The target is chromophore lyase CpcS/CpeS from Hypnea.

Target sequence: MILKFKNLANYLEGKWISNQTIYNLQDKKTYSNKFITEVPSLNSLNYNNLKNIACITKNQNKYTIYQYFFPCSLNKKQGFINKTENKKIKHYIYFFKNKVLKITNFINSVKYIEYIYFINQNFKLSLGVIKIYNKYRVICFTSDIKFSINKTNSID

Starting minibinder sequence: MAIEKIKKVIEEIGLLSILKGDEAEEEVSELADELVDLFAQNPDVDKNKILKEAGDYLVEEIKKKQNQ

All structures and outcomes here are computed predictions, and no binding has been measured.

## Round 1: positions 62 and 66

The binder's third helix takes two replacements, I to T at position 62 and Q to M at position 66. In the parent, here the starting design, I62 rests against target Y136 and I139, while Q66 touches target K135 and Y136 and hydrogen bonds to the latter's backbone. The predicted interaction suffers, and the parent stays. The variant cannot be placed reliably. Threonine may be too small and polar for this patch, but neither replacement is isolated.

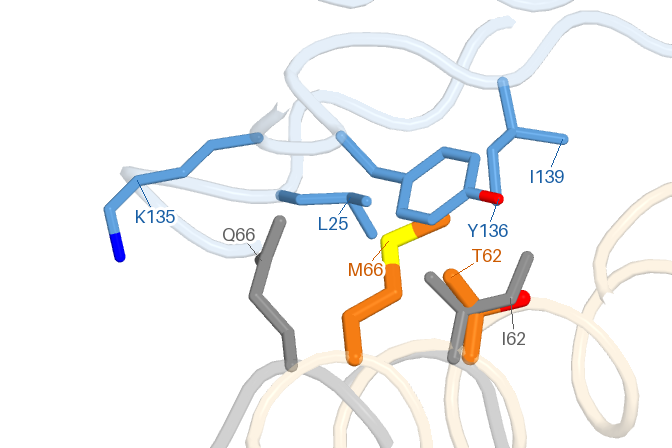
I to T at position 62 and Q to M at position 66, overlaid on the parent's pose, with old side chains gray, new ones orange and target K135, Y136 and I139 blue. Only one of the repeated predictions is pictured each time, with dashes for its possible hydrogen bonds; the text counts only contacts that most of the models share.

## Round 2: positions 18 and 59

This round pairs I to P at position 18, in the first helix, with V to A at position 59, in the third. I18 contacts target L127, V129 and Y136, and V59 contacts target Y23 and L25. Introducing the pair leaves predicted affinity about unchanged, so neither is kept. Proline preserves the contacts, including a backbone hydrogen bond to target Y136, while alanine reaches only Y23.

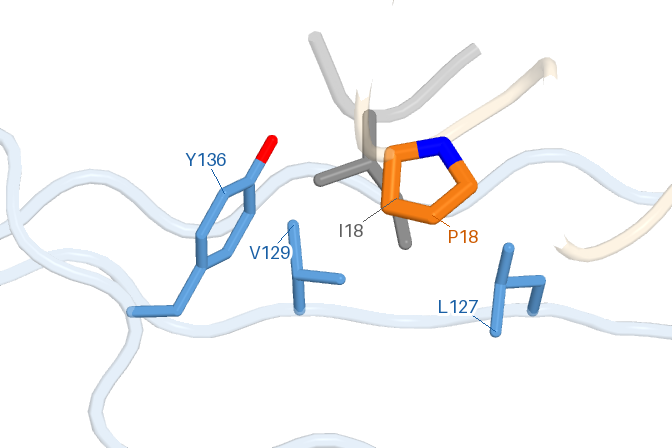
I to P at position 18, with target L127, V129 and Y136.

## Round 3: position 48

N to A at position 48 replaces a third-helix residue that hydrogen bonds to target S143. Predicted binding holds, and the parent stays. Alanine makes no lasting contact, which suggests that the bond contributes little.

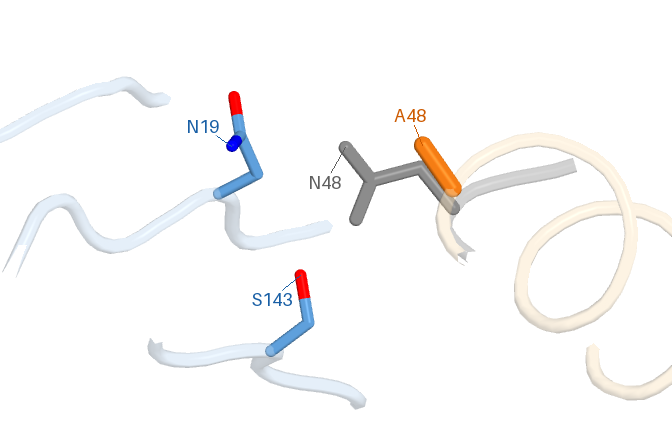
N to A at position 48, with target N19 and S143.

## Round 4: positions 22 and 66

D to Y at position 22 comes with Q to S at position 66. D22, in the second helix, forms a salt bridge with target K102, and Q66 lies against target K135 and Y136. The variant is classed as affinity-reducing in the prediction and is dropped. Its placement is uncertain. Losing the charge pair is a plausible cause, though serine may contribute.

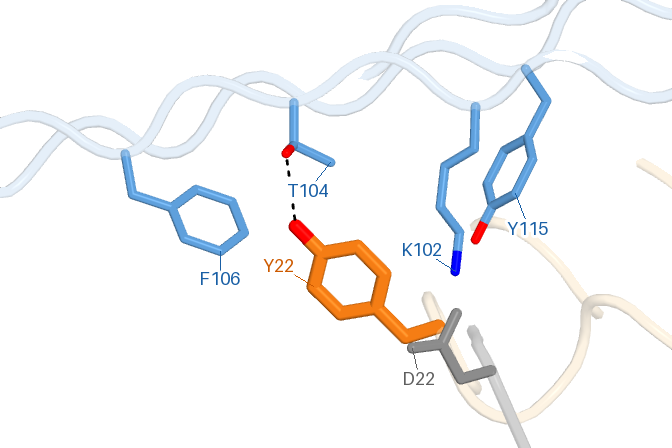
D to Y at position 22, with target K102, T104, F106 and Y115.

## Round 5: positions 47 and 48

Two third-helix neighbours change, K to Q at position 47 and N to G at position 48. K47 leans on target F123, and N48 bonds to target S143. The modelled interaction is essentially unaffected, and the parent remains. Glutamine still meets F123, so that contact seems not to need a positive charge. Glycine has no steady partner.

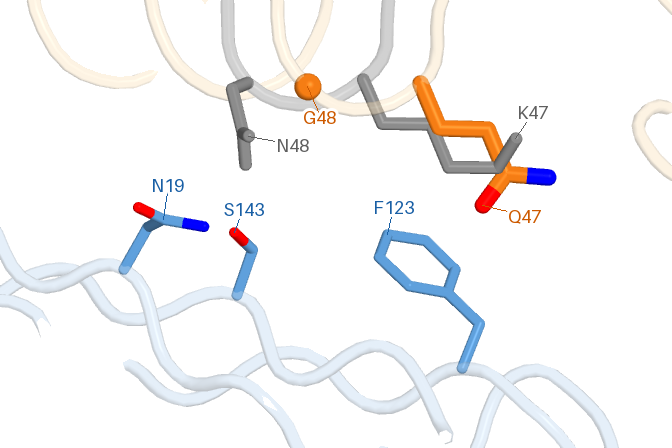
K to Q at position 47 and N to G at position 48, with target N19, F123 and S143.

## Round 6: position 62

I to L at position 62 reshapes the side chain lying against target Y136 and I139. Introducing leucine leaves computed affinity much as it was, and it is not adopted. It touches both residues, probably because it matches isoleucine in size and hydrophobicity.

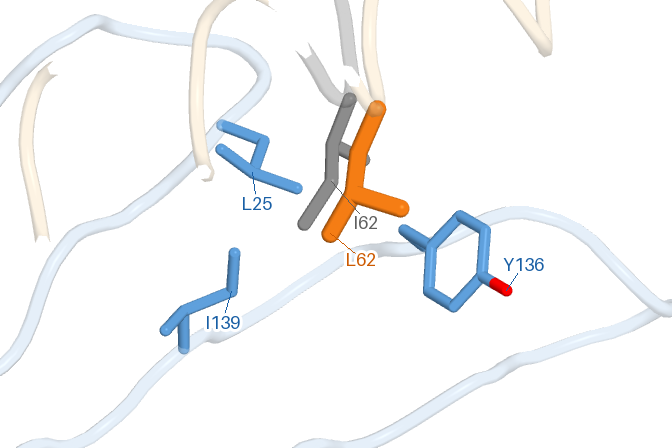
I to L at position 62, with target L25, Y136 and I139.

## Round 7: position 66

Q to I at position 66 replaces the amide that touches target K135 and bonds to the Y136 backbone. Binding is predicted to hold, and the parent stays. Isoleucine gives up those contacts and only grazes target L25, so glutamine's interactions appear dispensable.

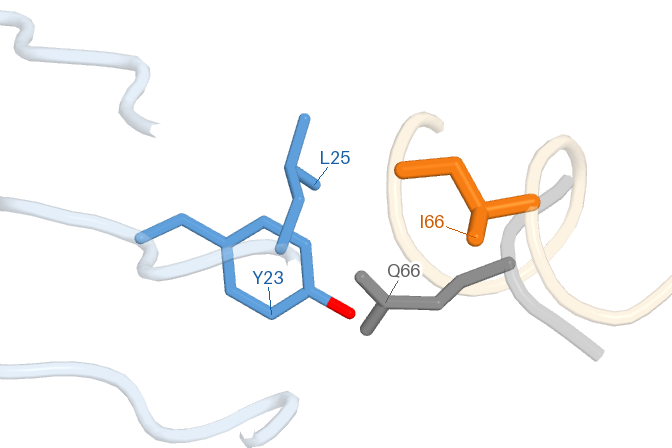
Q to I at position 66, with the parent overlaid on the new pose beside target Y23 and L25.

## Round 8: positions 18 and 52

The replacements are I to F at position 18 and K to W at position 52. I18 sits against target L127, V129 and Y136, while K52, in the third helix, shares a backbone hydrogen bond with target Y23. The prediction classes the pair as affinity-reducing, and it is set aside. No dependable pose emerges. Either aromatic ring could crowd the interface, but their effects cannot be separated.

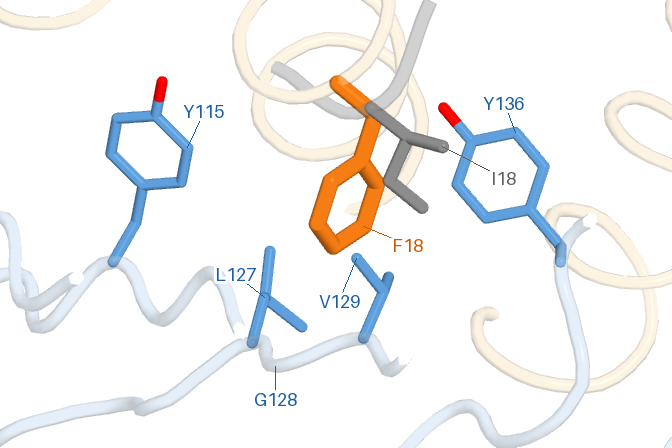
I to F at position 18, with target Y115, L127, V129 and Y136.

## Round 9: position 62

I to Y at position 62 puts a ring where isoleucine meets target Y136 and I139. The predicted interaction suffers, so isoleucine stays. The variant's contacts are unresolved. Since leucine is tolerated and the threonine-containing pair fares worse, this patch probably prefers a medium-sized aliphatic side chain.

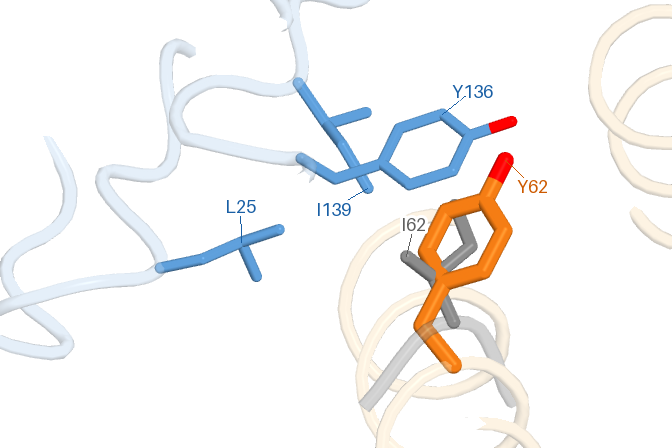
I to Y at position 62, with target L25, Y136 and I139.

## Round 10: positions 14 and 25

G to L at position 14, in the first helix, accompanies E to T at position 25, in the second. G14 just brushes target L127, and E25 forms a salt bridge with target K97. Introducing both leaves expected affinity about the same, and neither is carried forward. Leucine reaches target L127 and F141, while threonine trades the salt bridge for contact with target N98 and V100. A gain may offset a loss, or both may matter little.

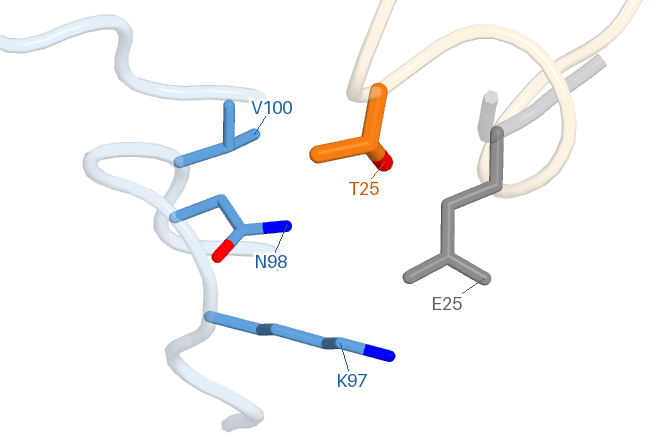
E to T at position 25, with target K97, N98 and V100.

## Round 11: position 66

Q to E at position 66 puts a negative charge on the residue touching target K135 and Y136. Modelled binding holds, and the parent is retained. Glutamate, similar in shape, keeps the Y136 contact and the bond to its backbone, but forms no salt bridge with K135.

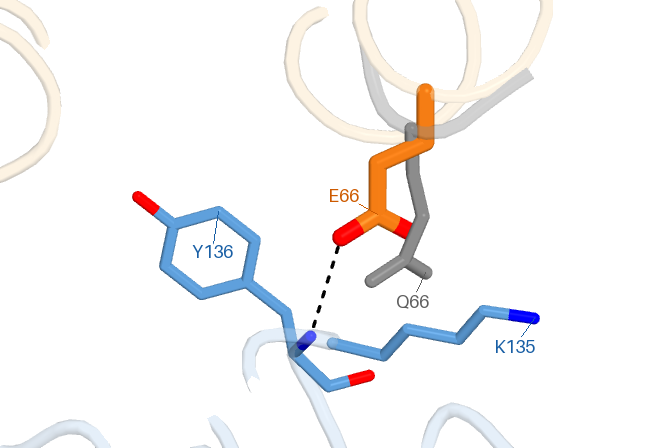
Q to E at position 66, with target K135 and Y136.

## Round 12: positions 18 and 66

I to V at position 18 is combined with Q to R at position 66. Both original residues touch target Y136, with I18 also meeting target L127 and V129, and Q66 target K135. The computed effect is affinity-reducing, and the pair is dropped. Without a reliable pose the cause stays open: valine may fill its site less well, or arginine may be repelled by K135.

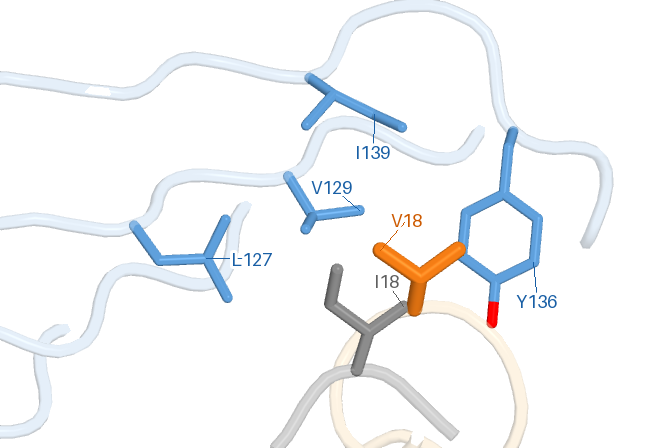
I to V at position 18, with target L127, V129, Y136 and I139.

## Round 13: position 47

K to E at position 47 reverses the charge of the residue lying on target F123. Predicted binding worsens, so lysine stays. The variant has no well-defined placement. Because glutamine is tolerated in round 5, the likely cost is a negative charge beside a hydrophobic surface, more than the missing positive one.

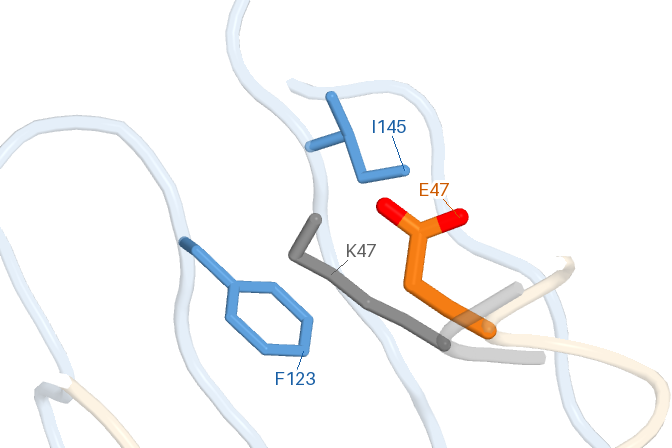
K to E at position 47, with target F123 and I145.

## Round 14: position 66

Q to W at position 66 sets a large ring where glutamine meets target K135 and Y136. Introducing it lowers predicted affinity, and the parent stands. The new contacts cannot be assigned with confidence. Isoleucine and glutamate are both tolerated, which points to bulk as the problem.

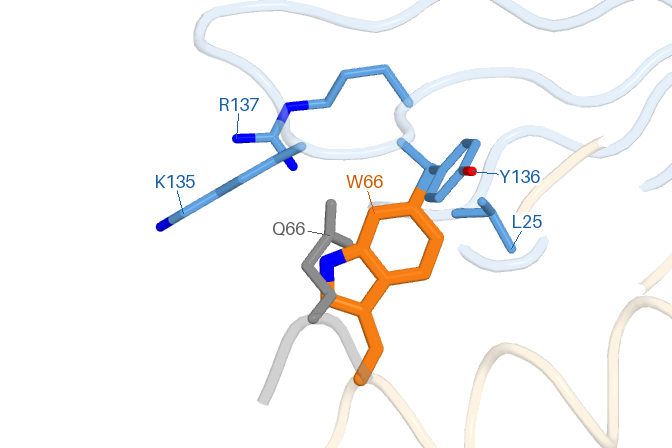
Q to W at position 66, with target L25, K135, Y136 and R137.

## Round 15: position 63

K to M at position 63 replaces a third-helix lysine that sits near another positive charge, target K28. Predicted binding improves, and the variant becomes the parent. Methionine settles against target L25 and K28, and binder V59 gains contact with target I139. Relief of repulsion may help, but the lysines also separate in rounds 2, 7 and 10 without benefit, so methionine's hydrophobic fit probably matters too.

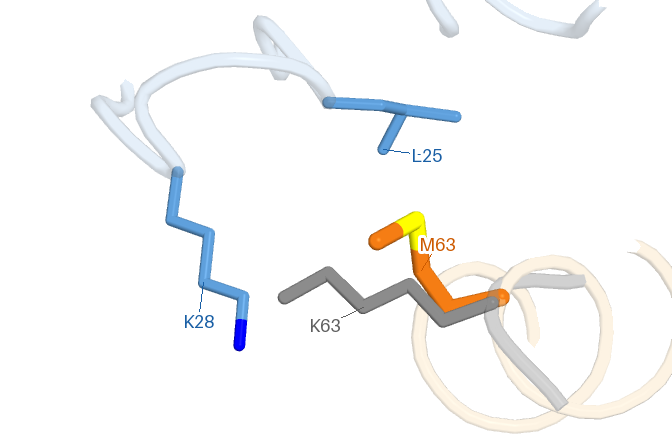
K to M at position 63, with target L25 and K28.

## Round 16: position 58

L to V at position 58 shortens a third-helix side chain that rests on target F141. The prediction classes it as strongly affinity-enhancing, and it joins M63 in the parent. Valine still touches F141, while binder I18, L51 and K52 gain contacts with target I139, T142 and T21, respectively. The smaller residue may let the helices sit closer to the target's strands.

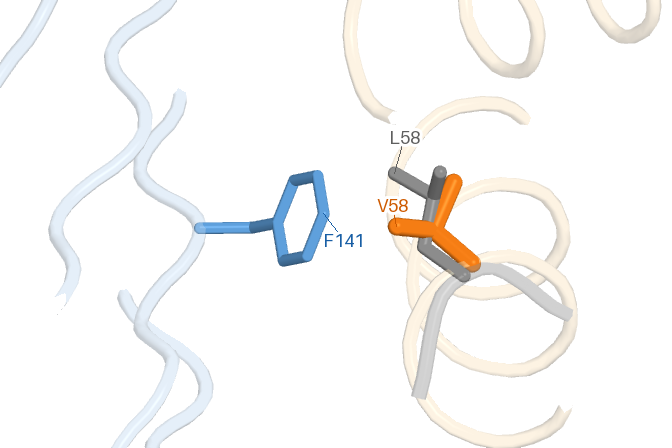
L to V at position 58, with target F141.

## Round 17: positions 56 and 66

The third helix takes D to V at position 56 and Q to W at position 66. D56 lies against target Y23 and hydrogen bonds to it, while Q66 touches target K135 and Y136. The modelled interaction suffers badly, and neither replacement is kept. Valine retains only a backbone hydrogen bond with Y23, and tryptophan touches Y136 without bonding to it. Binder L19 also loses target Y136, and binder K52 loses target T21. Tryptophan is unfavorable alone in round 14, so valine's share is unclear.

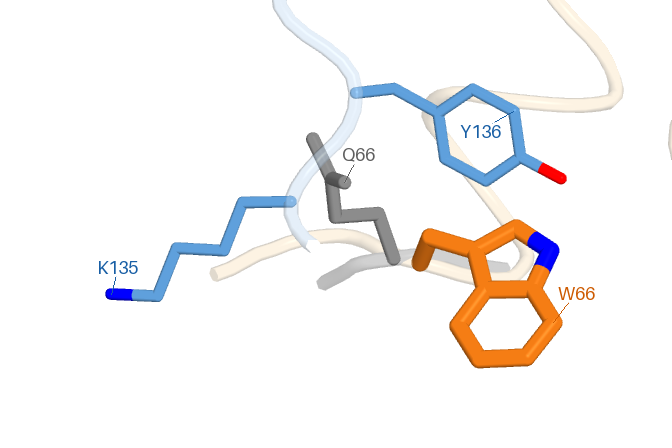
Q to W at position 66, with target K135 and Y136.

## Round 18: positions 36 and 51

V to E at position 36, in the second helix, comes with L to V at position 51, in the third. V36 touches target I119, and L51 covers target L125, F141, T142 and S143. Introducing the pair raises predicted affinity, and both are carried forward. Glutamate keeps the I119 contact and adds a salt bridge with target K99, while valine keeps all of leucine's partners except T142. The charge pair, the reduced bulk or both could explain the gain.

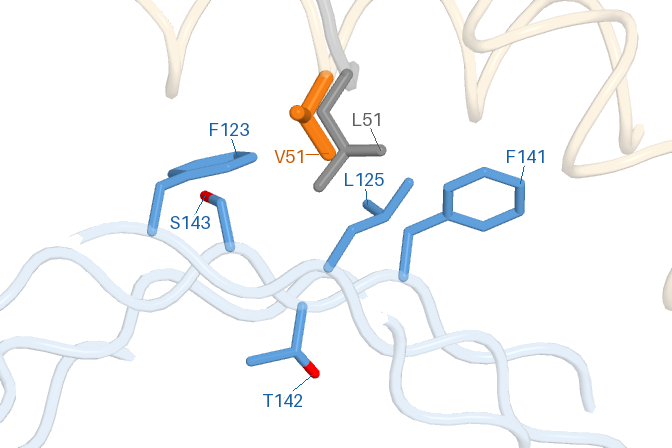
L to V at position 51, with target L125, F141, T142 and S143.

## What the predictions favor

The best design overall is the round 18 variant, predicted to bind far better than the start. It carries V to E at position 36, L to V at positions 51 and 58, and K to M at position 63.

Final sequence: MAIEKIKKVIEEIGLLSILKGDEAEEEVSELADELEDLFAQNPDVDKNKIVKEAGDYVVEEIMKKQNQ

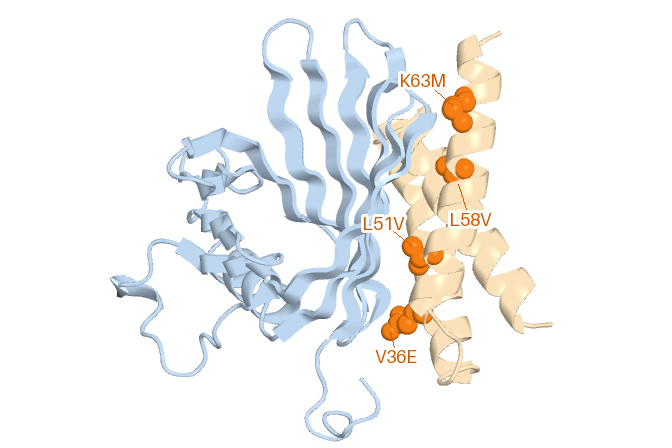
The whole final complex, with the target pale blue, the binder pale orange and side chains that differ from the start as orange spheres.

The predictions favor a hydrophobic face with modestly sized side chains at its centre. Binder I18, V51 and V58 gather around target F141, I62 meets target Y136 and I139, and V59 and M63 cover target L25. Binder I13, V28, L35 and F39 extend this face across target Y117, I119 and F123. The clearest single preferences are valine over leucine at position 58, methionine over lysine at 63, and isoleucine or leucine over tyrosine at 62.

Around that face, the favored design pairs binder D22, E25 and E36 with target K102, K97 and K99, respectively, although no round isolates any of these salt bridges. Position 48 can do without its hydrogen bond, position 47 accepts lysine or glutamine, and position 66 accepts glutamine, glutamate or isoleucine.

The predictions argue against glutamate at binder position 47, tyrosine at 62 and tryptophan at 66. They give weaker grounds for avoiding phenylalanine or valine at 18, tyrosine at 22, tryptophan at 52, valine at 56, threonine at 62, and methionine, serine or arginine at 66, since each appears only alongside another replacement.